# A nanobody against a bacterial PAS fold-4 protein

The starting design is a 119-residue nanobody (VHH) that sets all three binding loops, CDR1 to CDR3, against a bacterial PAS fold-4 domain-containing protein.

Target sequence: MIDEKVIEAFHIMWDSFPAPVRLIHKNKTVLAVNETAQSMGMKTEVPCFAIGTPEAHKGCMANEAITSNKAQVQHVGSEKIKYWLPVKDYPDVYVHYTITIDSAK

Starting design: EVQLVESGGGVVQPGRSLRLSCAASGFTLRYYDMSWVRQAPGKGLEWIGDIDRTGSTEYNPSLKSLVTISRDDSTNTLYLQMNSLRAEDTAIYYCAKKYFSGGEWETLWGKGTLVTVSS

Backbone model:
Amino acid sequence: MIDEKVIEAFHIMWDSFPAPVRLIHKNKTVLAVNETAQSMGMKTEVPCFAIGTPEAHKGCMANEAITSNKAQVQHVGSEKIKYWLPVKDYPDVYVHYTITIDSAK
Amino acid sequence: EVQLVESGGGVVQPGRSLRLSCAASGFTLRYYDMSWVRQAPGKGLEWIGDIDRTGSTEYNPSLKSLVTISRDDSTNTLYLQMNSLRAEDTAIYYCAKKYFSGGEWETLWGKGTLVTVSS
């Protein structure tokens, strides 16, 4: 069950985060994007199949995050860390973002 | 409860301007993209335009020069400014938002406000 409380809490907590963050339903529908993601052109009225290919979603930890109710963390090469975070009291959604470590700074 | 209530409609003469309001309650407007849509008598729904959380707008190309959408998040109110009104602009005007239910996006419509352009 998704209500306005989780949408608004997501924005309160994540809009200022400097990387794109998405609130996603377990059926892979994007429910909200933070301000950074929106500035990059990401939208909530997403025709979900337009985000990458099925092959690009291999290795996704979303189902594990939801079923275990524990954060999932995946290192991708030496420069990226992906996170899938369950949301307390909202078992049908998770927060997803990627941190890119810029070694050239 | 989530509600959208439009106001500001009425009978106006051709060539005049009119501003419609959409009062939002039960949610914080600041976090949502919003739309205006209209339905003329005997016609289907016609999209007027969208405004996103940042204030960026997109309009139906056929109406772009005649309408302006704005938002005042501090009063939880969405606006539609219409200029140079014509008889063909007679319609019920609705604001709308998306919400997620049953695994899908659905549309919440306001109650609508009637604009009649008549001499």

Numbering is sequential along each chain and follows no antibody scheme. In CDR1, binder F27, T28, Y31 and Y32 lie along the target helix carrying E4, I7, E8 and H11. In CDR2, binder R53 reaches target H11, D15, V33 and Q38. In CDR3, binder K97 pairs with target E4, while binder F100, G103 and W105 cover a strand-and-loop patch formed by target H25, N27, T29 and L31.

Every structure, and every verdict on whether binding rises, falls or holds, is computed rather than measured. Each mutant is made from and compared with the parent sequence, meaning the best design so far, and only an improvement is carried forward.

## The helix face and its flanks

Binder Y32 rests against target E4 and I7 and hydrogen-bonds to E4. If the parent sequence acquires Y32N, which way does predicted binding move?

Result: Downward, most likely. The mutant cannot be placed reliably on the target, so its contacts are unknown. Small, polar asparagine probably cannot cover the helix as a ring does.

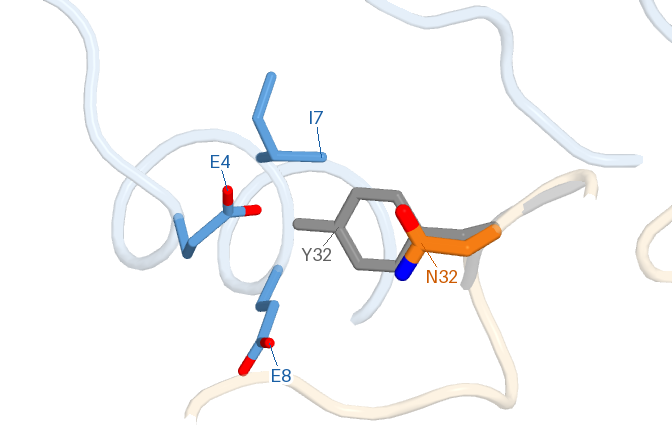
Y32N laid onto the parent's pose near target E4, I7 and E8, with the old side chain gray, the new one orange and target residues blue. The close-ups each come from a single predicted structure, whose polar contacts are dashed; only those that persist from model to model count as bonds in the text.

Binder R53 forms a salt bridge with target D15, hydrogen-bonds to Q38 and the V33 backbone, and leans on H11 and Q38. Could you tell whether R53N improves affinity?

Result: No, predicted affinity drops. No dependable binding arrangement emerges. Asparagine may fit this site poorly, but the contacts do not establish why.

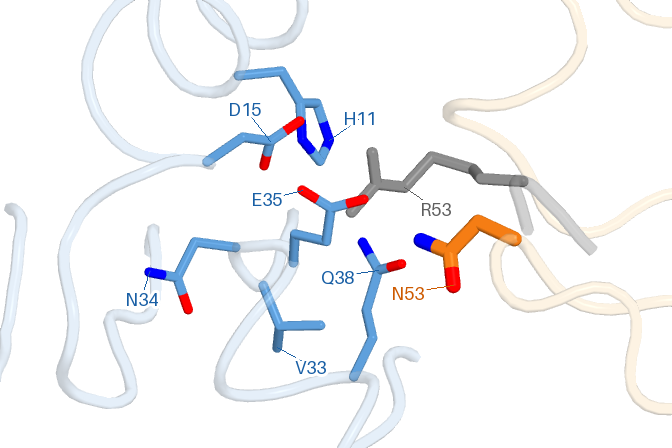
R53N with target H11, D15, V33 and Q38.

The backbone of binder G103 hydrogen-bonds to target N27. Following G103T, how does the binder compare with the parent sequence?

Result: It is predicted to bind comparably, and G103 stays. Threonine only grazes target N27, while target M1 gains packing from binder Y99 and a backbone hydrogen bond with binder S101. These changes may offset each other.

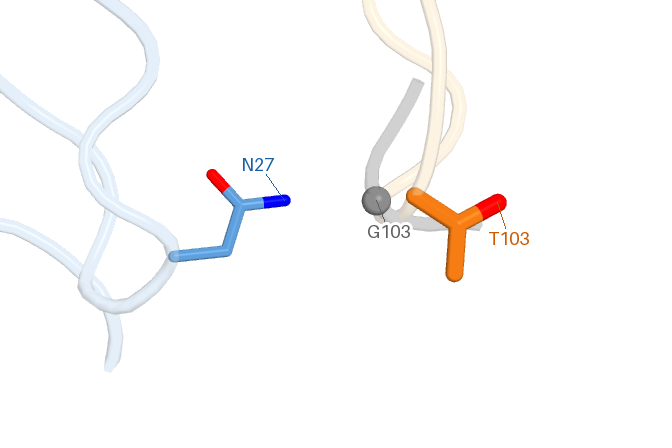
G103T beside target N27.

Binder Y31 lies against target E8 and H11. Gain, loss or no change from Y31R?

Result: A predicted loss. The model finds no convincing placement. Although arginine could in principle pair with target E8, the helix seems to prefer a broad aromatic surface here.

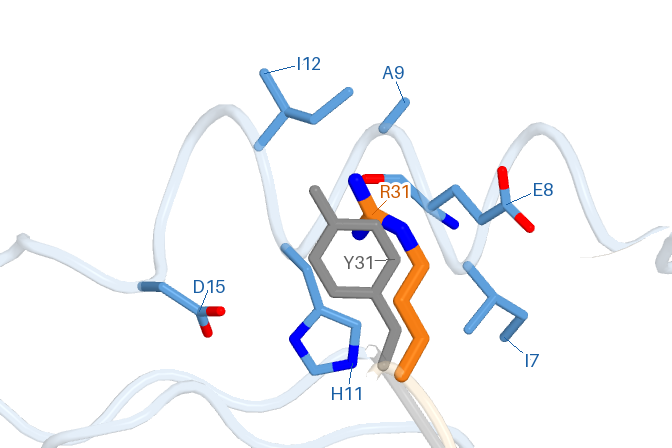
Y31R laid onto the parent's pose near target E8, H11, I12 and D15.

Binder F27 sits against target E4. True or false: the F27K mutant binds less tightly than the parent sequence.

Result: True, it is predicted to bind less tightly. Its position on the target is uncertain. The ring may shape CDR1 as well as touch the helix, a job that flexible lysine would do poorly despite its complementary charge.

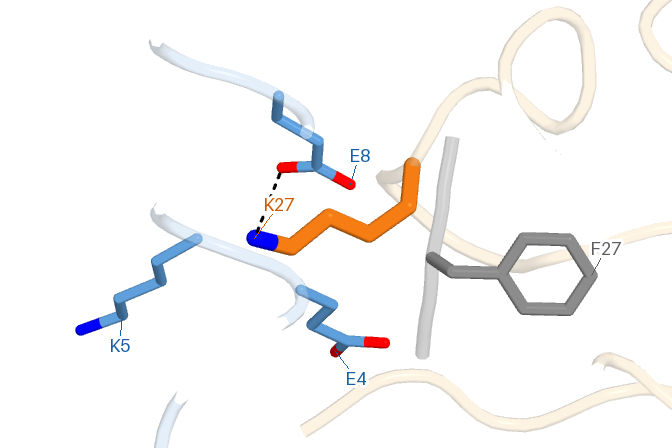
F27K with target E4, K5 and E8.

## The strand patch and the helix

Binder W105 covers target T29 and L31. Does the W105Y mutant bind the target more tightly than the parent sequence?

Result: No; computed binding is weaker. There is no trustworthy model of the complex. Tyrosine is still aromatic, so the size or shape of tryptophan's double ring probably matters.

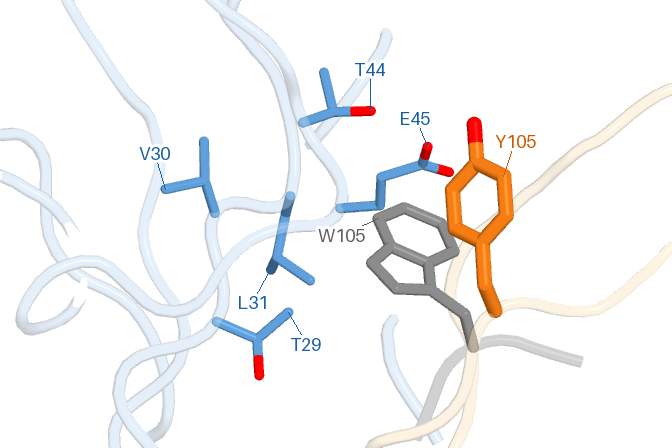
W105Y with target T29, L31, T44 and E45.

Binder Y32 meets target E4 and I7, and binder W105 meets target T29 and L31. If the parent sequence acquires both Y32I and W105N, where does predicted binding go?

Result: Downward, most likely. The mutant settles into no clear position. Removing rings from two parts of the interface plausibly costs packing, but the effects cannot be separated.

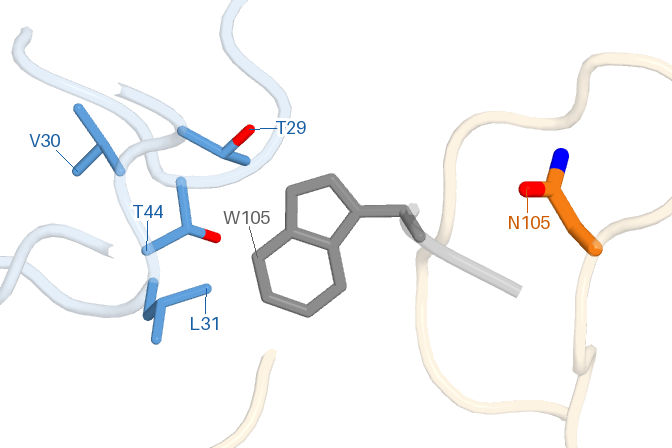
W105N laid onto the parent's pose near target T29, V30, L31 and T44.

Return to binder Y31, which contacts target E8 and H11. Can you say whether Y31K improves affinity?

Result: No, modelled affinity falls, and the placement is unreliable. Lysine fares as arginine does, which suggests that positive charge is no substitute for this ring, even beside an acidic residue.

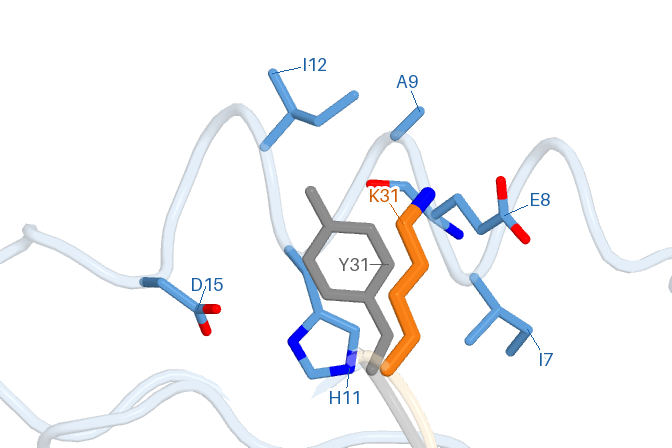
Y31K laid onto the parent's pose near target E8, H11, I12 and D15.

## CDR2 and the other contact loops

Binder D52 brushes target Q38, and binder R53 engages target H11, D15, V33 and Q38. Following D52S and R53Y, how does the binder compare with the parent sequence?

Result: Predicted binding is comparable, and neither replacement is kept. S52 stays at the fringe of target Q38. Y53 lies against target H11 and E35 and hydrogen-bonds to D15 and the backbone of V33, N34 and E35. Binder F100 also reaches target I2. This network may compensate for the lost salt bridge.

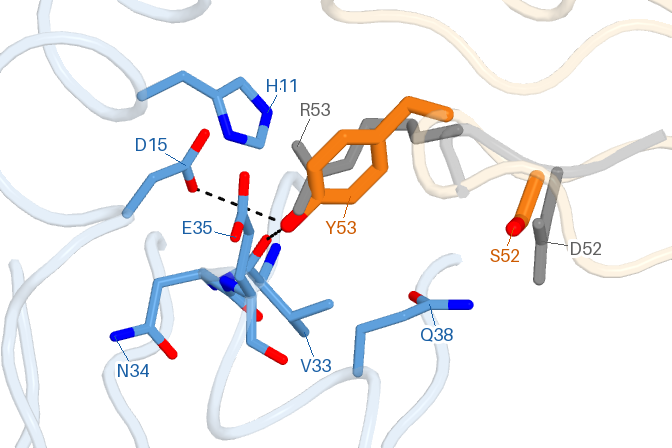
R53Y and D52S with target H11, D15, V33, N34, E35 and Q38.

Binder T28 hydrogen-bonds to target E8 through both backbone and side chain, and binder F100 nestles against target H25, T29 and L31. Gain, loss or no change from T28Y with F100N?

Result: A computed loss, with no well-defined complex. Asparagine would offer the strands much less nonpolar surface than phenylalanine, though this mutant alone cannot show which replacement is responsible.

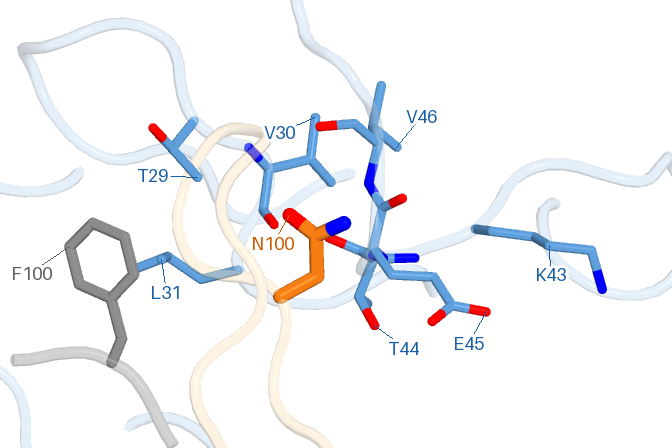
F100N laid onto the parent's pose near target T29, L31 and T44.

R53G removes the binder side chain that reaches target H11, D15, V33 and Q38. True or false: this mutant binds less tightly than the parent sequence.

Result: False; predicted binding is roughly equal, and R53 stays. Glycine only skims target Q38. Binder V2 and K97 gain packing against target E4, binder F100 meets target I2, and binder Y32 loses its hydrogen bond to target E4. Arginine's contacts thus appear dispensable, and their loss alone does not explain R53N.

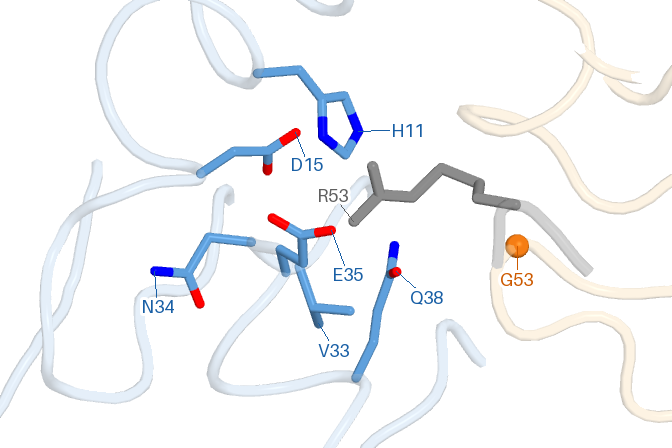
R53G with target H11, D15, V33 and Q38.

Binder K97 forms a salt bridge with target E4, and binder W105 covers target T29 and L31. Does the mutant with K97D and W105S bind more tightly than the parent sequence?

Result: No; binding is expected to be weaker. The model cannot position it with confidence. Aspartate may repel target E4, and serine may leave the strands uncovered. Either could account for the drop.

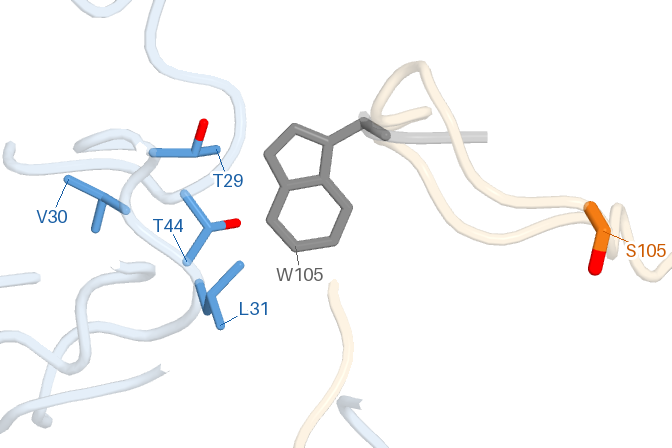
W105S laid onto the parent's pose near target T29, V30, L31 and T44.

## Around target E4 and E8

Binder T28 hydrogen-bonds to target E8, while binder Y99 hardly reaches target E4. If the parent sequence acquires T28Y and Y99K, which way does predicted binding move?

Result: Probably nowhere, and neither replacement is kept. Y28 retains the backbone hydrogen bond and rests against target E8, K99 remains marginal, and binder F100 picks up target I2. Since T28Y is tolerated here, F100N is the likelier cause of the earlier loss.

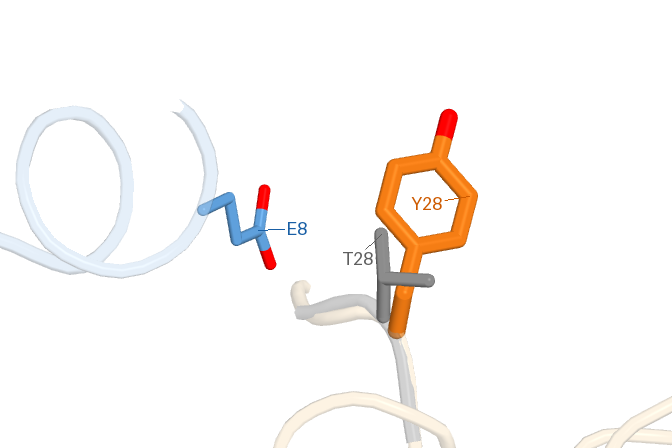
T28Y beside target E8.

Y32F removes the hydroxyl from binder Y32, which hydrogen-bonds to target E4 and lies against E4 and I7. Could you tell whether it improves affinity?

Result: Yes, predicted affinity improves, and this mutant becomes the parent sequence. The hydrogen bond is gone, but F32 contacts target E4, I7 and now E8. Binder Y31, K97 and F100 gain packing against target I12, E4 and I2, respectively. The plain ring probably seats more snugly on the helix. Together with Y32N, this suggests that the ring matters more than the polar group.

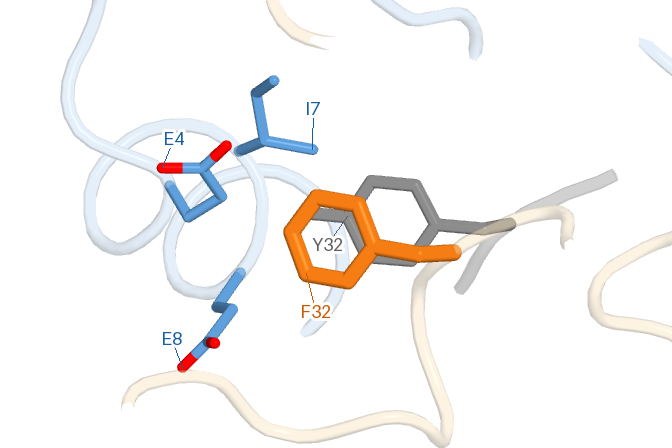
Y32F with target E4, I7 and E8.

Binder T28 now both hydrogen-bonds to and presses against target E8, and binder F32 spans target E4, I7 and E8. Following T28G and F32Y, how does the binder compare with the parent sequence?

Result: It is predicted to bind far worse, with no reliable placement. F32Y undoes the preceding gain. Glycine also removes a hydrogen-bonding side chain and may loosen CDR1, although its own share is not isolated.

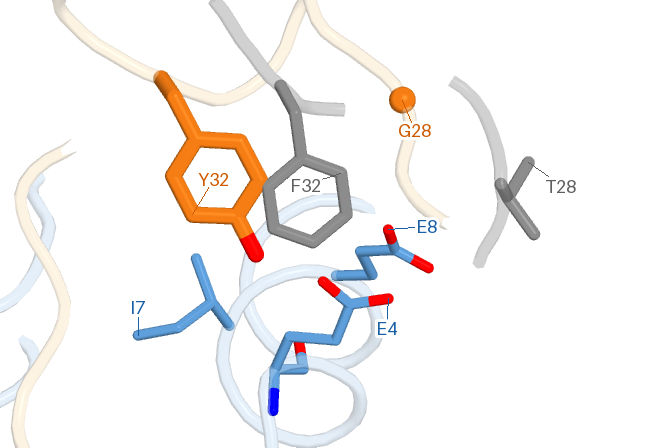
F32Y and T28G with target E4, I7 and E8.

In the present parent sequence, binder Y99 contacts target M1, and binder W105 contacts target L31 and E45. Gain, loss or no change from Y99N with W105D?

Result: A large predicted loss. No credible complex emerges. Aspartate at 105 would strip cover from target L31 and put negative charge near E45. That reading fits the other W105 mutants, though Y99N may contribute.

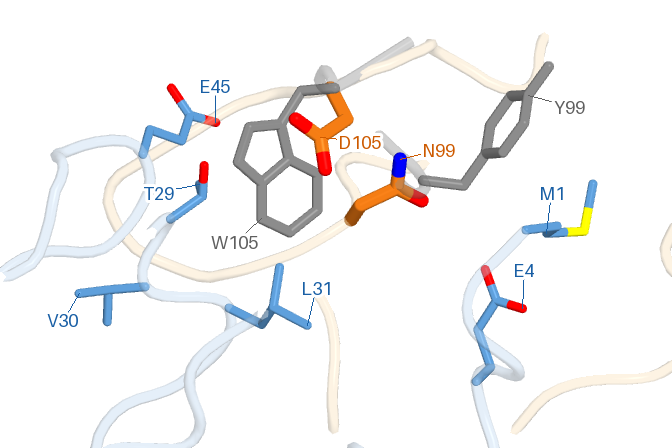
W105D and Y99N laid onto the parent's pose near target M1, E4, L31 and E45.

## The rim of the interface

Binder T54 only brushes target Q38, and binder Y99 rests on target M1. True or false: the mutant with T54L and Y99V binds less tightly than the parent sequence.

Result: False; it is predicted to bind more tightly, and both replacements join Y32F in the parent sequence. L54 lies against target E35 and Q38. V99 gives up target M1 and scarcely meets E4, and binder K97 loses its packing against that glutamate. Leucine's contact with the carbon stems of two polar side chains is a plausible source of the gain, but neither replacement is tested alone.

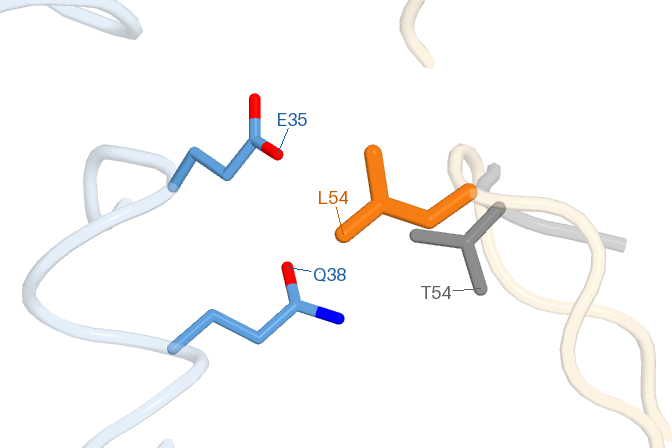
T54L with target E35 and Q38.

Binder V99 makes only glancing contact with target E4. Does the V99I mutant bind the target more tightly than the parent sequence?

Result: No, computed binding is essentially unchanged, and V99 stays. Isoleucine merely grazes target M1 and E4, so its extra carbon apparently finds little to hold.

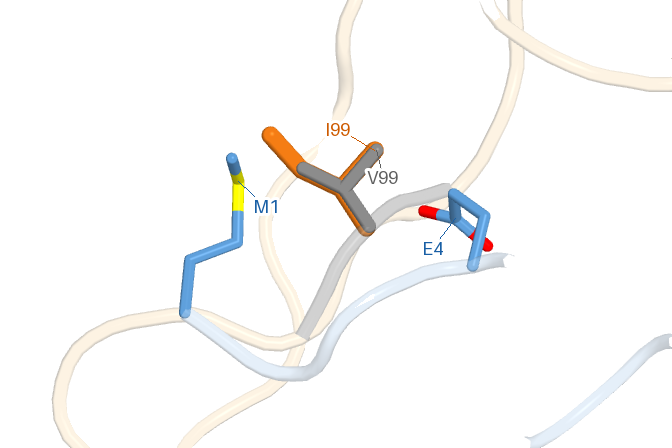
V99I with target M1 and E4.

Binder S101 sits against target M1, while binder E106 has no lasting contact with the target. If the parent sequence acquires S101R and E106R, which way does predicted binding move?

Result: Upward, most likely, and both are kept. R101 forms a salt bridge with target E4, and R106 still has no consistent partner. Binder V2 and K97 gain packing against target E4, while binder F100 loses a backbone hydrogen bond with target I2. The salt bridge may explain the gain, but a more positive binder could also suit this acidic surface at longer range, so neither replacement earns sole credit.

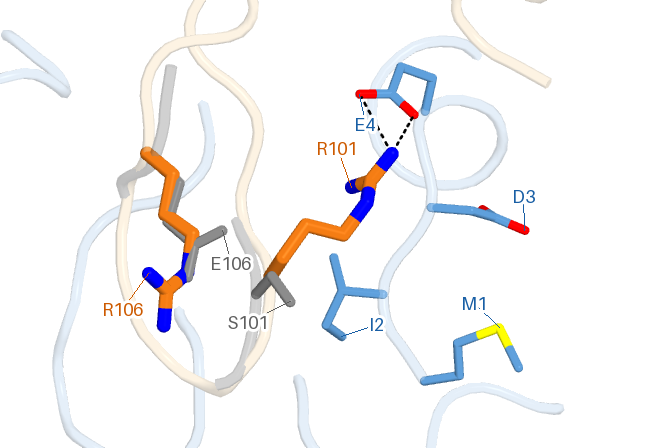
S101R and E106R with target M1, I2, D3 and E4.

## The whole interface

The best design carries Y32F, T54L, Y99V, S101R and E106R. It is predicted to bind far better than the starting design, and its interface is modelled with confidence.

Final design: EVQLVESGGGVVQPGRSLRLSCAASGFTLRYFDMSWVRQAPGKGLEWIGDIDRLGSTEYNPSLKSLVTISRDDSTNTLYLQMNSLRAEDTAIYYCAKKVFRGGEWRTLWGKGTLVTVSS

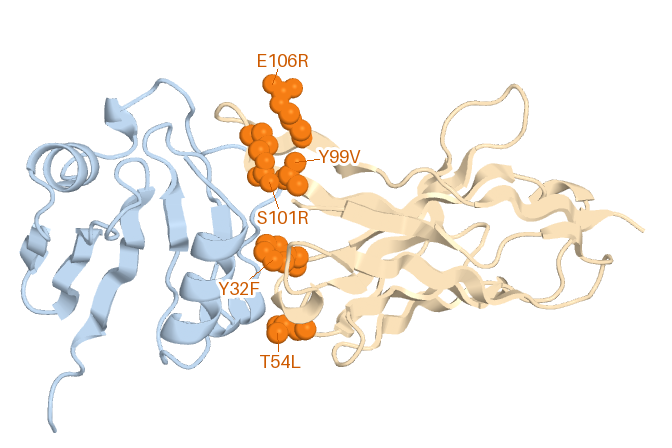
The final complex, with the target pale blue, the binder pale orange and the side chains that differ from the start as orange spheres.

Along the target helix from E4 to I12, the predictions favor aromatic rings at binder positions 27, 31 and 32, with phenylalanine preferred to tyrosine at 32. Binder T28 holds target E8, and tyrosine there appears tolerable. Over the strands around target L31, they favor the large rings of binder F100 and W105.

Positive charge is favored in particular places: binder K97 and R101 both pair with target E4. In CDR2, position 53 accepts arginine, glycine or, alongside D52S, tyrosine. Leucine at 54, introduced with valine at 99, adds cover over target E35 and Q38.

The predictions argue against trading the rings at binder 27 or 31 for basic side chains, against asparagine at 32 or 53, and against shrinking W105. On the weaker evidence of paired replacements, they also discourage glycine at 28, aspartate at 97 and asparagine at 100.